Designing a minibinder for a universal stress protein

Our target is a universal stress protein family protein from Bacillota.

Target sequence: MKDHKNVMVCVTQQKTCKRLIMGGYNEINEGDNLYIIHVVSENDNFLYNSNDGEALEYLFDASKKVGADLTVIRSKDVIKAISDFAIKNNITHIIMGSSPSDKDIENSNITRVLKEMLPKAKFIII

Starting binder sequence: NSDDAPVIVEDLSKGKKVPKKEIKNVRKFLKRLLRKYRKEGIDVKLIALLEQDKDGLITQRFPAIQ

Modelled complex:
């Protein structure tokens, strides 16, 4: 299939990831691919010493239910990590969250910069 | 024999290898998940593929479970 979709779900909060993952699952059809990406800071304890340990298990379970690969990227540069993954995997559709609060201003900036870096990708904000 | 080990963690890096602490932490996470699934009656093999690239990014990919 020359026109299949490669859908990437960008998860920033593991506890709220089900909405985003289902959004990605609903976007794919036969022959399409679904990728779930979570980017964590290099300075964070990743799996067992942080508040994210239980949330990562939840993310793993949600990924299993839709039959998607889960990729966790440890990087200081969230935008570069997402951009590089999207280019490497020929991502056509990017699912991102839309919960901008004062504490989520960086997430809004990330979406804007990613749209500039990936002008051919379709962004679906939910 | 370890060929059928229920938890497999591989470092696929071409250059600088993933720190051993990261590998150990990922293995511990998968072993915890395995114990949880076994309590639920689910018999699975859990795989993590780790890679550090030339820019220092560390990726941990968990292939879909069948």
């Amino acid at each position: 299939m020359k026109d299949h979709k490669n859908v990437m779900v960008c998860v920033t909060q593991q506890k709220t990831c089900k909405r985003l993952i289902m959004g990605g699952y609903n976007e794919i059809n036969e022959g399409d691919n679904l990728y779930i990406i979570h980017v964590v800071s290099e300075n964070d304890n990743f799996l067992y010493n942080s508040n994210d340990g239980e949330a990562l298990e939840y993310l793993f379970d949600a990924s299993k239910k839709v039959g998607a690969d889960l990729t966790v990227i440890r990087s200081k540069d969230v935008i570069k990590a997402i951009s590089d993954f999207a280019i490497k995997n020929n991502i056509t559709h990017i699912i991102m969250g839309s919960s901008p609060s004062d504490k989520d201003i960086e997430n809004s900036n990330i979406t804007r910069v990613l749209k500039e870096m990936l002008p051919k990708a379709k962004f679906i904000i939910i | 024999n370890s060929d059928d080990a229920p938890v497999i963690v591989e470092d696929l890096s071409k250059g600088k290898k993933v720190p051993k602490k990261e590998i150990k932490n990922v293995r511990k996470f998968l072993k915890r998940l395995l114990r949880k699934y076994r309590k639920e009656g689910i018999d699975v093999k859990l795989i993590a593929l780790l890679e550090q690239d030339k820019d220092g990014l560390i990726t941990q990919r968990f292939p879909a479970i069948q």

All the structures and binding outcomes here are computed predictions, not measurements.

We begin with L30F, L57F and I58P, and this variant is predicted to lose much of its affinity. In the starting binder, helix residue Leu30 grazes the target's Phe60. On the binder's third strand, Leu57 rests against target Ile73 and Ser75, and Ile58 pairs its backbone with target Arg74. The variant cannot be placed reliably. Proline lacks an amide hydrogen and fits strands poorly, so it is a natural suspect, though we cannot separate the three mutations. The starting design remains the parent, the design we build on.

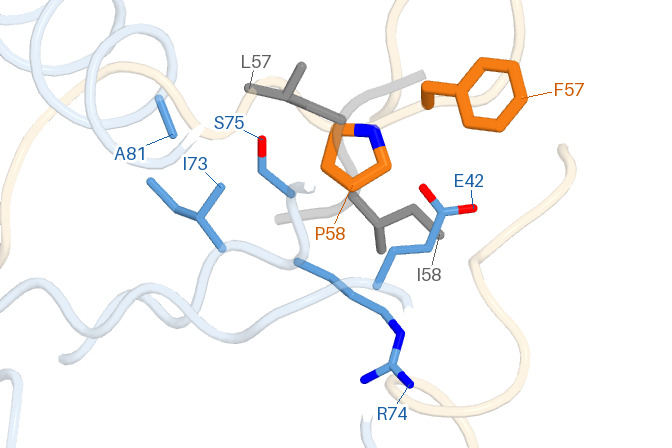
L57F and I58P are laid onto the parent's pose near target Ile73, Arg74 and Ser75, with old side chains gray, new ones orange and target residues blue. The close-ups each come from a single predicted structure, whose polar contacts are dashed; only those that persist from model to model count as bonds in the text.

With L57D alone, predicted binding comes out stronger than for the parent. Aspartate gives up leucine's contact with target Ile73, but stays against Ser75 and adds a hydrogen bond to it. A polar partner seems to suit that hydroxyl better, and we carry L57D forward.

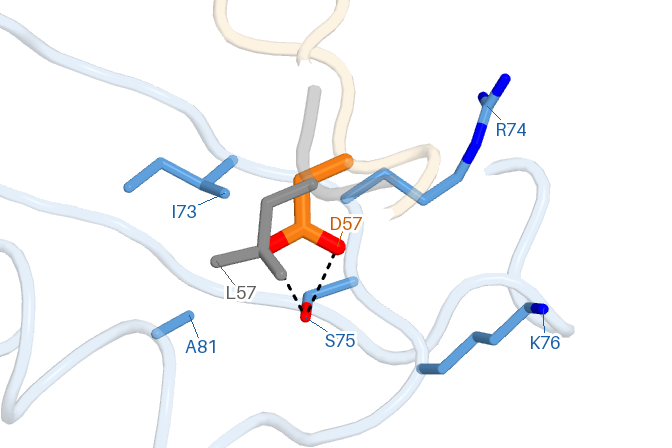
L57D is shown with target Ile73, Arg74 and Ser75.

For A64G, the prediction is far worse. Ala64, late in the binder's third strand, nestles against target Gly67 and Ala68 and makes a backbone hydrogen bond to Asp69. With glycine, no dependable pose emerges, perhaps because losing the methyl group both removes packing and loosens the backbone.

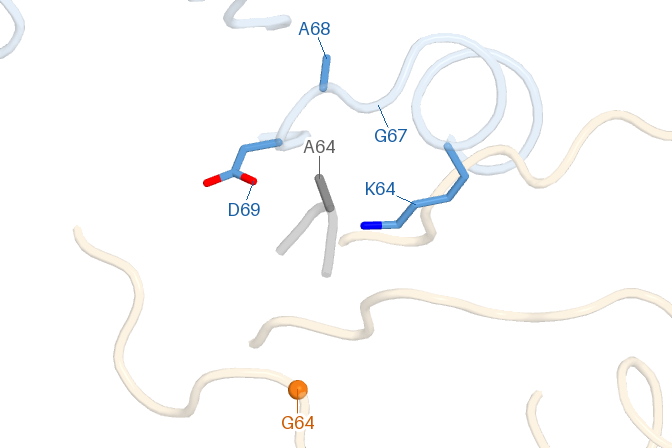
A64G is laid onto the parent's pose near target Gly67, Ala68 and Asp69.

The computed verdict on D57H is that binding holds steady. Histidine keeps the hydrogen bond and packing with target Ser75, touches Ala81 and Asp84, and hydrogen bonds to Asp84 too. The extra contacts bring no clear gain, which suggests that bonding to Ser75 matters more than charge or reach. The parent keeps Asp57.

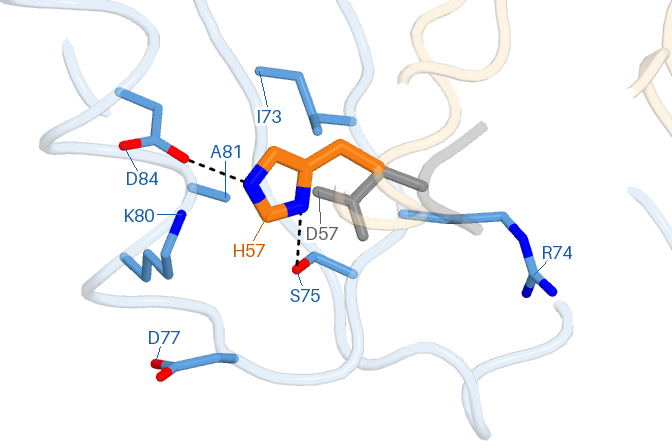
D57H is shown with target Ser75, Ala81 and Asp84.

The variant with E22D and R61I is expected to lose affinity heavily. In the parent, Glu22 on the helix forms a salt bridge with target Arg74, and Arg61 on the third strand forms one with target Asp69. One mutation shortens an acid and the other removes a charge, but without a trustworthy pose, this step cannot tell us which matters.

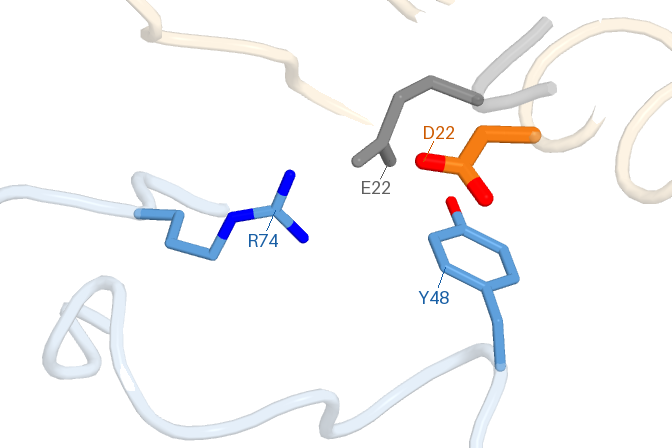
E22D is laid onto the parent's pose near target Tyr48 and Arg74.

With A64Q, modelled binding comes out far weaker than for the parent. Alanine fits against the target's loop from Gly67 to Asp69, whereas the glutamine variant finds no convincing placement. Since a smaller and a larger residue both fare badly, we can infer a close fit that suits a methyl group.

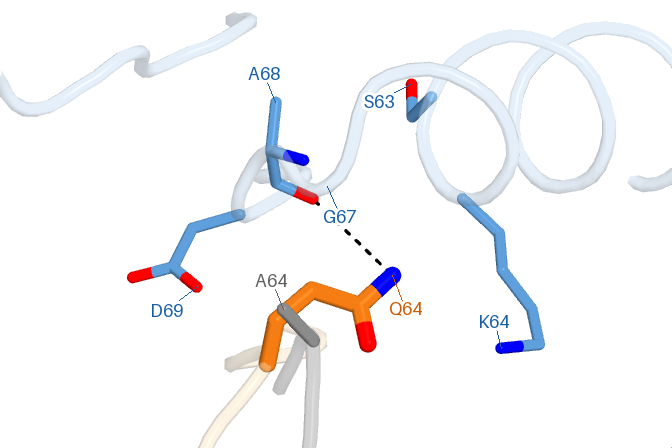
A64Q is shown with target Lys64, Gly67, Ala68 and Asp69.

For L46M, the computed call is much worse. Leu46 reaches from the binder's second strand to the target's Phe60, and with methionine the pose becomes uncertain. Both residues are hydrophobic, so leucine's branched, less flexible shape may be what counts.

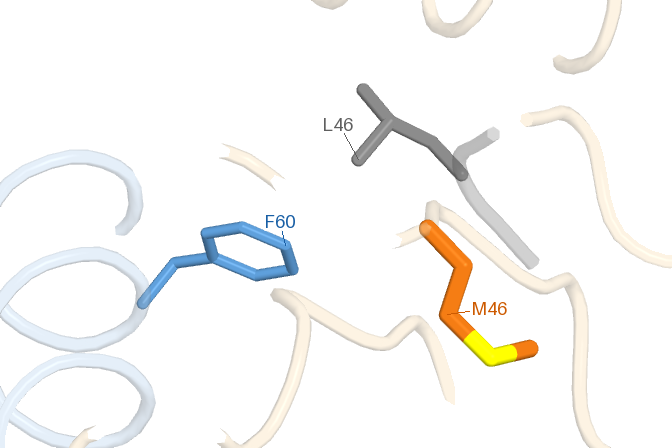
L46M is laid onto the parent's pose beside target Phe60.

The next step combines E22D, F29L and I42E, and the verdict is improved predicted binding. On the binder's helix, Asp22 preserves the salt bridge to target Arg74, while Leu29 keeps phenylalanine's contacts with target Leu56 and Glu57 but lets go of Phe60. In a binder loop, Ile42 has no lasting partner, whereas Glu42 forms a salt bridge with target Lys64.

That new charge pair is a plausible source of the gain, though it is not tested alone, and all three mutations go forward. Because Asp22 is tolerated here, R61I becomes the likelier cause of the earlier loss.

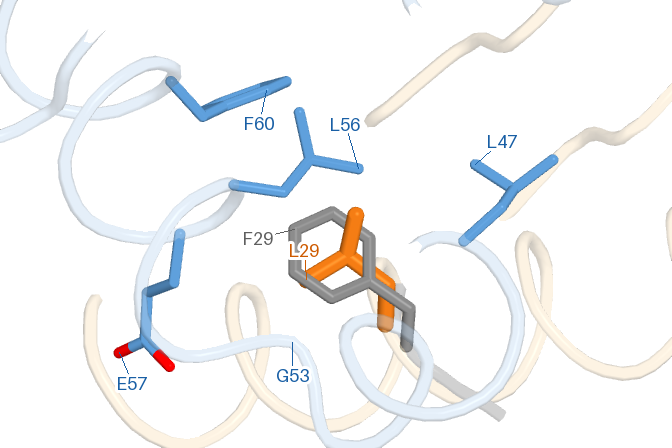
F29L is shown with target Leu56, Glu57 and Phe60.

The variant carrying K21R, R32Y and A64G loses a great deal of predicted affinity. On the binder's helix, position 21 loses its packing against target Tyr48, and position 32 trades a hydrogen bond to the backbone of target Asp52 for one to Glu57. Binder Gly64 no longer holds the target's loop, the pose shifts, and binder Arg61 loses its salt bridge to Asp69. Given its effect alone, A64G may explain much of this.

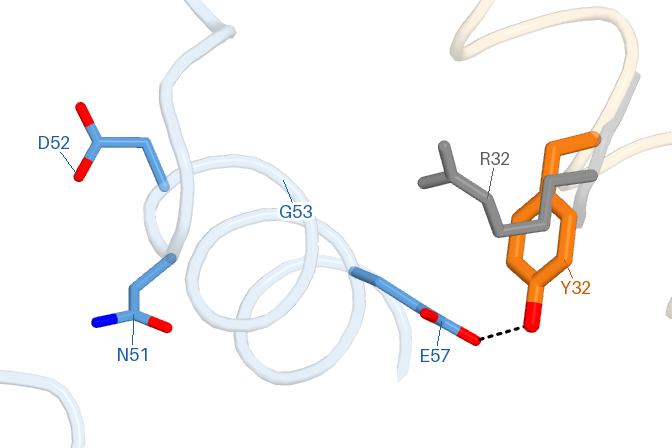
R32Y is shown with target Asp52, Gly53 and Glu57.

With R32Y by itself, computed binding comes out weaker than for the parent. Tyrosine again bonds to and leans on target Glu57, replacing arginine's bond to the Asp52 backbone, and binder Leu29 loses its own contact with Glu57. A flexible, positive side chain probably suits this acidic patch better, so Arg32 stays.

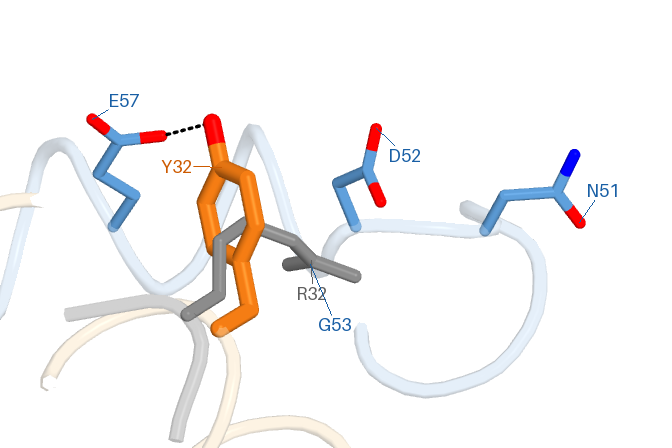
R32Y is shown among target Asn51, Asp52, Gly53 and Glu57.

For I58L, the prediction is worse. Both residues pair backbones with target Arg74 and pack against it, so the contacts do not explain the loss. Isoleucine's beta branching, which favors strands, may play a part.

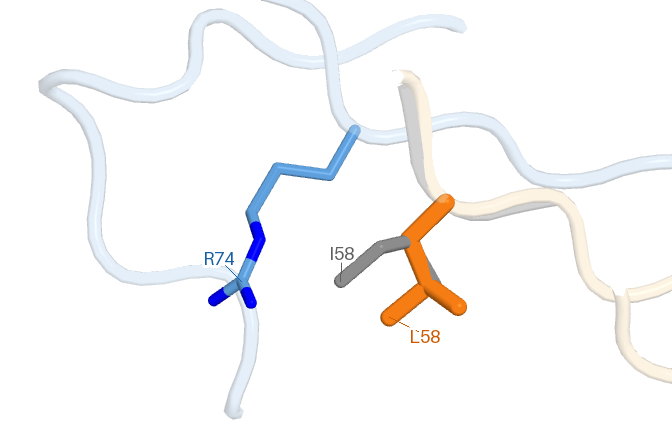
I58L is shown beside target Arg74.

The verdict on N25Y is that predicted binding stays about level. Asn25, on the binder's helix, has no consistent target contact, while tyrosine hydrogen bonds to the backbone of target Gly53. Binder Phe62 also gains contact with target Leu56, but binder Asp22 loses its salt bridge to Arg74. These changes may cancel, and the parent stands.

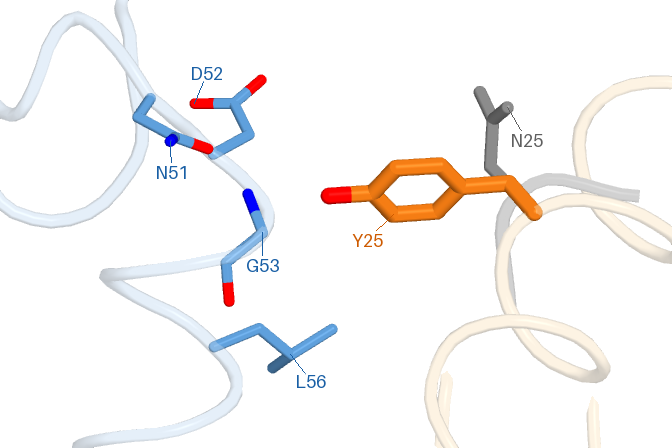
N25Y is shown with target Asp52, Gly53 and Leu56.

The variant with Q60L and P63Y is predicted to lose affinity sharply. On the parent's third strand, Gln60 pairs backbones with target Val72, and Pro63 just brushes target Asp69. Neither replacement keeps a stable contact. The binder shifts, and its Asp22, Asp55 and Arg61 lose their salt bridges to target Arg74, Lys80 and Asp69, respectively. Either mutation could be responsible.

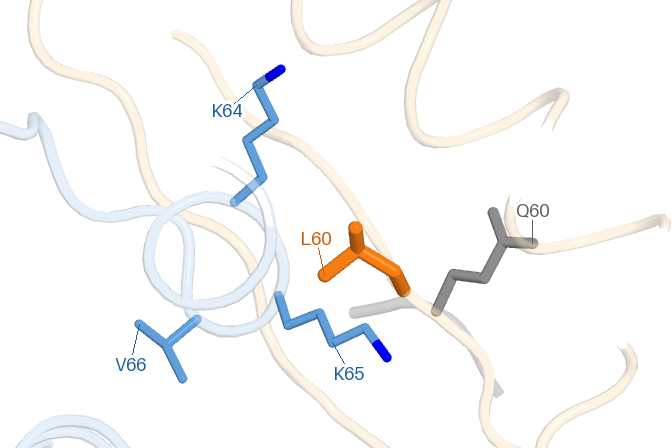
Q60L is shown with the parent laid onto the variant's pose, near target Lys64, Lys65 and Val66.

With L30K, R32M and I58V, binding is expected to be far weaker than for the parent. In the binder, Lys30 loses leucine's light touch on target Phe60, Met32 rests on target Glu57 without the bond to Asp52, and Val58 keeps isoleucine's contacts with target Arg74. Elsewhere, binder Tyr37 leaves target Phe60, binder Arg61 loses its salt bridge, and binder Lys21 sits near the like charge of Arg74. A lysine beside a hydrophobic patch may be costly, but we cannot assign the blame.

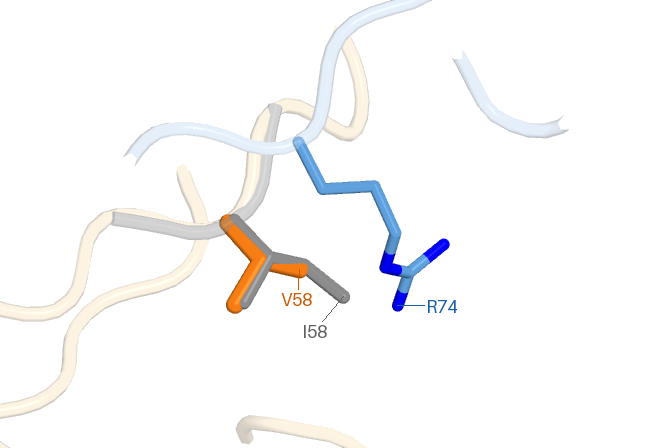
I58V is shown beside target Arg74.

For Q60F with P63R, the computed call is better. The binder's new Phe60 keeps the backbone pairing with target Val72 and adds packing against target Phe46, Val72 and Arg74. Binder Arg63 turns proline's glancing contact with target Asp69 into packing and a salt bridge.

Binder Asn25 and Val26 also settle against target Leu47, and binder Arg61 against Asp69, although binder Ala64 loses its contact with Ala68 and its bond to Asp69. Aromatic burial and charge pairing may both help, and both mutations go forward. Notice that these same positions fare badly with leucine and tyrosine, so one poor result does not exhaust a site.

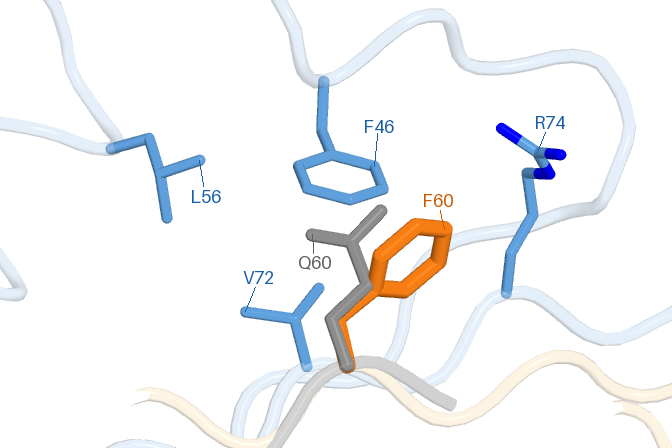
Q60F is shown with target Phe46, Val72 and Arg74.

The modelled verdict on F62Y is essentially unchanged binding. Phe62, on the binder's third strand, lies against target Phe60, Leu70 and Val72 and pairs backbones with Leu70. Tyrosine keeps all of this and also reaches target Leu56. The ring apparently does the work, and the parent keeps phenylalanine.

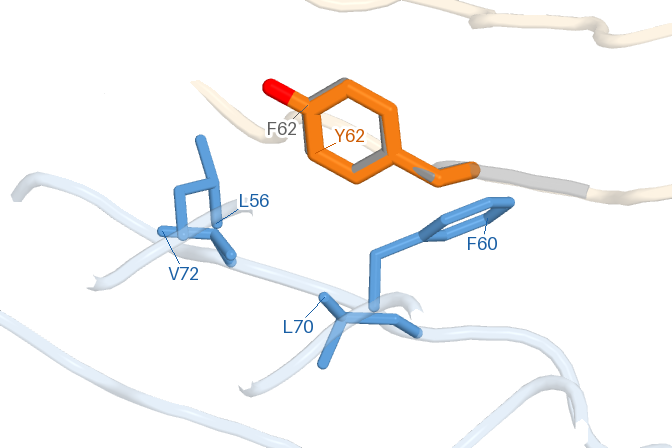
F62Y is shown with target Leu56, Phe60, Leu70 and Val72.

The variant with G56D, T59V and F62R suffers a large loss of predicted affinity. Along the binder's third strand, Asp56 loses glycine's faint contact with target Arg74, and Val59 packs against target Ile73, which threonine only skims. Binder Arg62 keeps the backbone pairing and the contact with target Phe60, but stops packing against Leu70 and Val72 and turns toward Ser63, Lys64 and Ala68.

Despite some new contacts elsewhere, target Arg74 loses both its salt bridge with binder Asp22 and its packing with binder Phe60. Putting a charge in an aromatic site is a likely cause, though it is not isolated here.

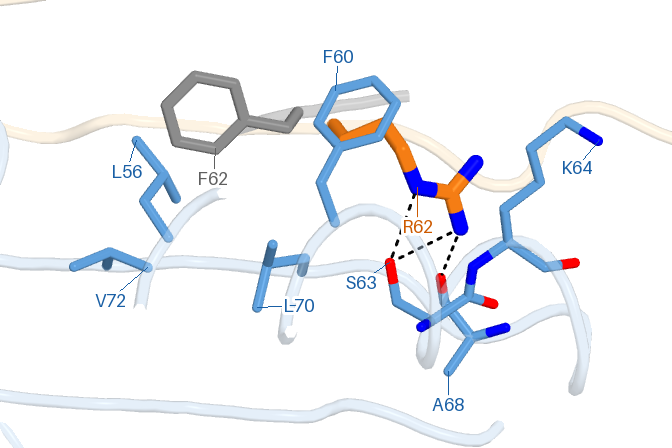
F62R is shown with target Phe60, Ser63, Lys64, Leu70 and Val72.

Our best design therefore carries E22D, F29L, I42E, L57D, Q60F and P63R. It is predicted to bind far better than the start, with a confidently modelled interface.

Final binder sequence: NSDDAPVIVEDLSKGKKVPKKDIKNVRKLLKRLLRKYRKEGEDVKLIALLEQDKDGDITFRFRAIQ

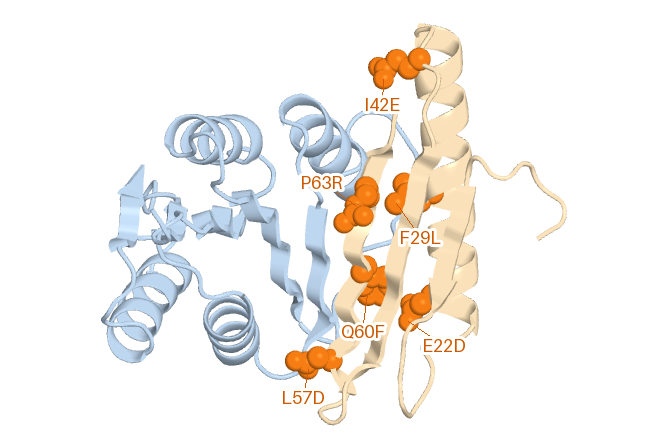
The whole final complex is shown with the target pale blue, the binder pale orange and the side chains that differ from the start as orange spheres.

So what does this target want? The predictions favor a binder strand whose positions 58, 60 and 62 pair with the backbones of target Arg74, Val72 and Leu70. Along that strand, they favor a hydrogen-bonding side chain at 57, isoleucine at 58, an aromatic ring at 62 and alanine at 64. From combined mutations, they also point to phenylalanine at 60 and to arginines at 61 and 63, beside target Asp69.

Beyond the strand, the favored binder sets Leu33, Tyr37 and Leu46 against target Phe60, offers acids at 22 and 42 to target Arg74 and Lys64, and keeps Arg32 near target Glu57. The predictions argue against glycine or glutamine at binder position 64, methionine at 46, tyrosine at 32 and leucine at 58. More tentatively, they discourage proline in the middle of the pairing strand and positive charges at hydrophobic positions 30 and 62.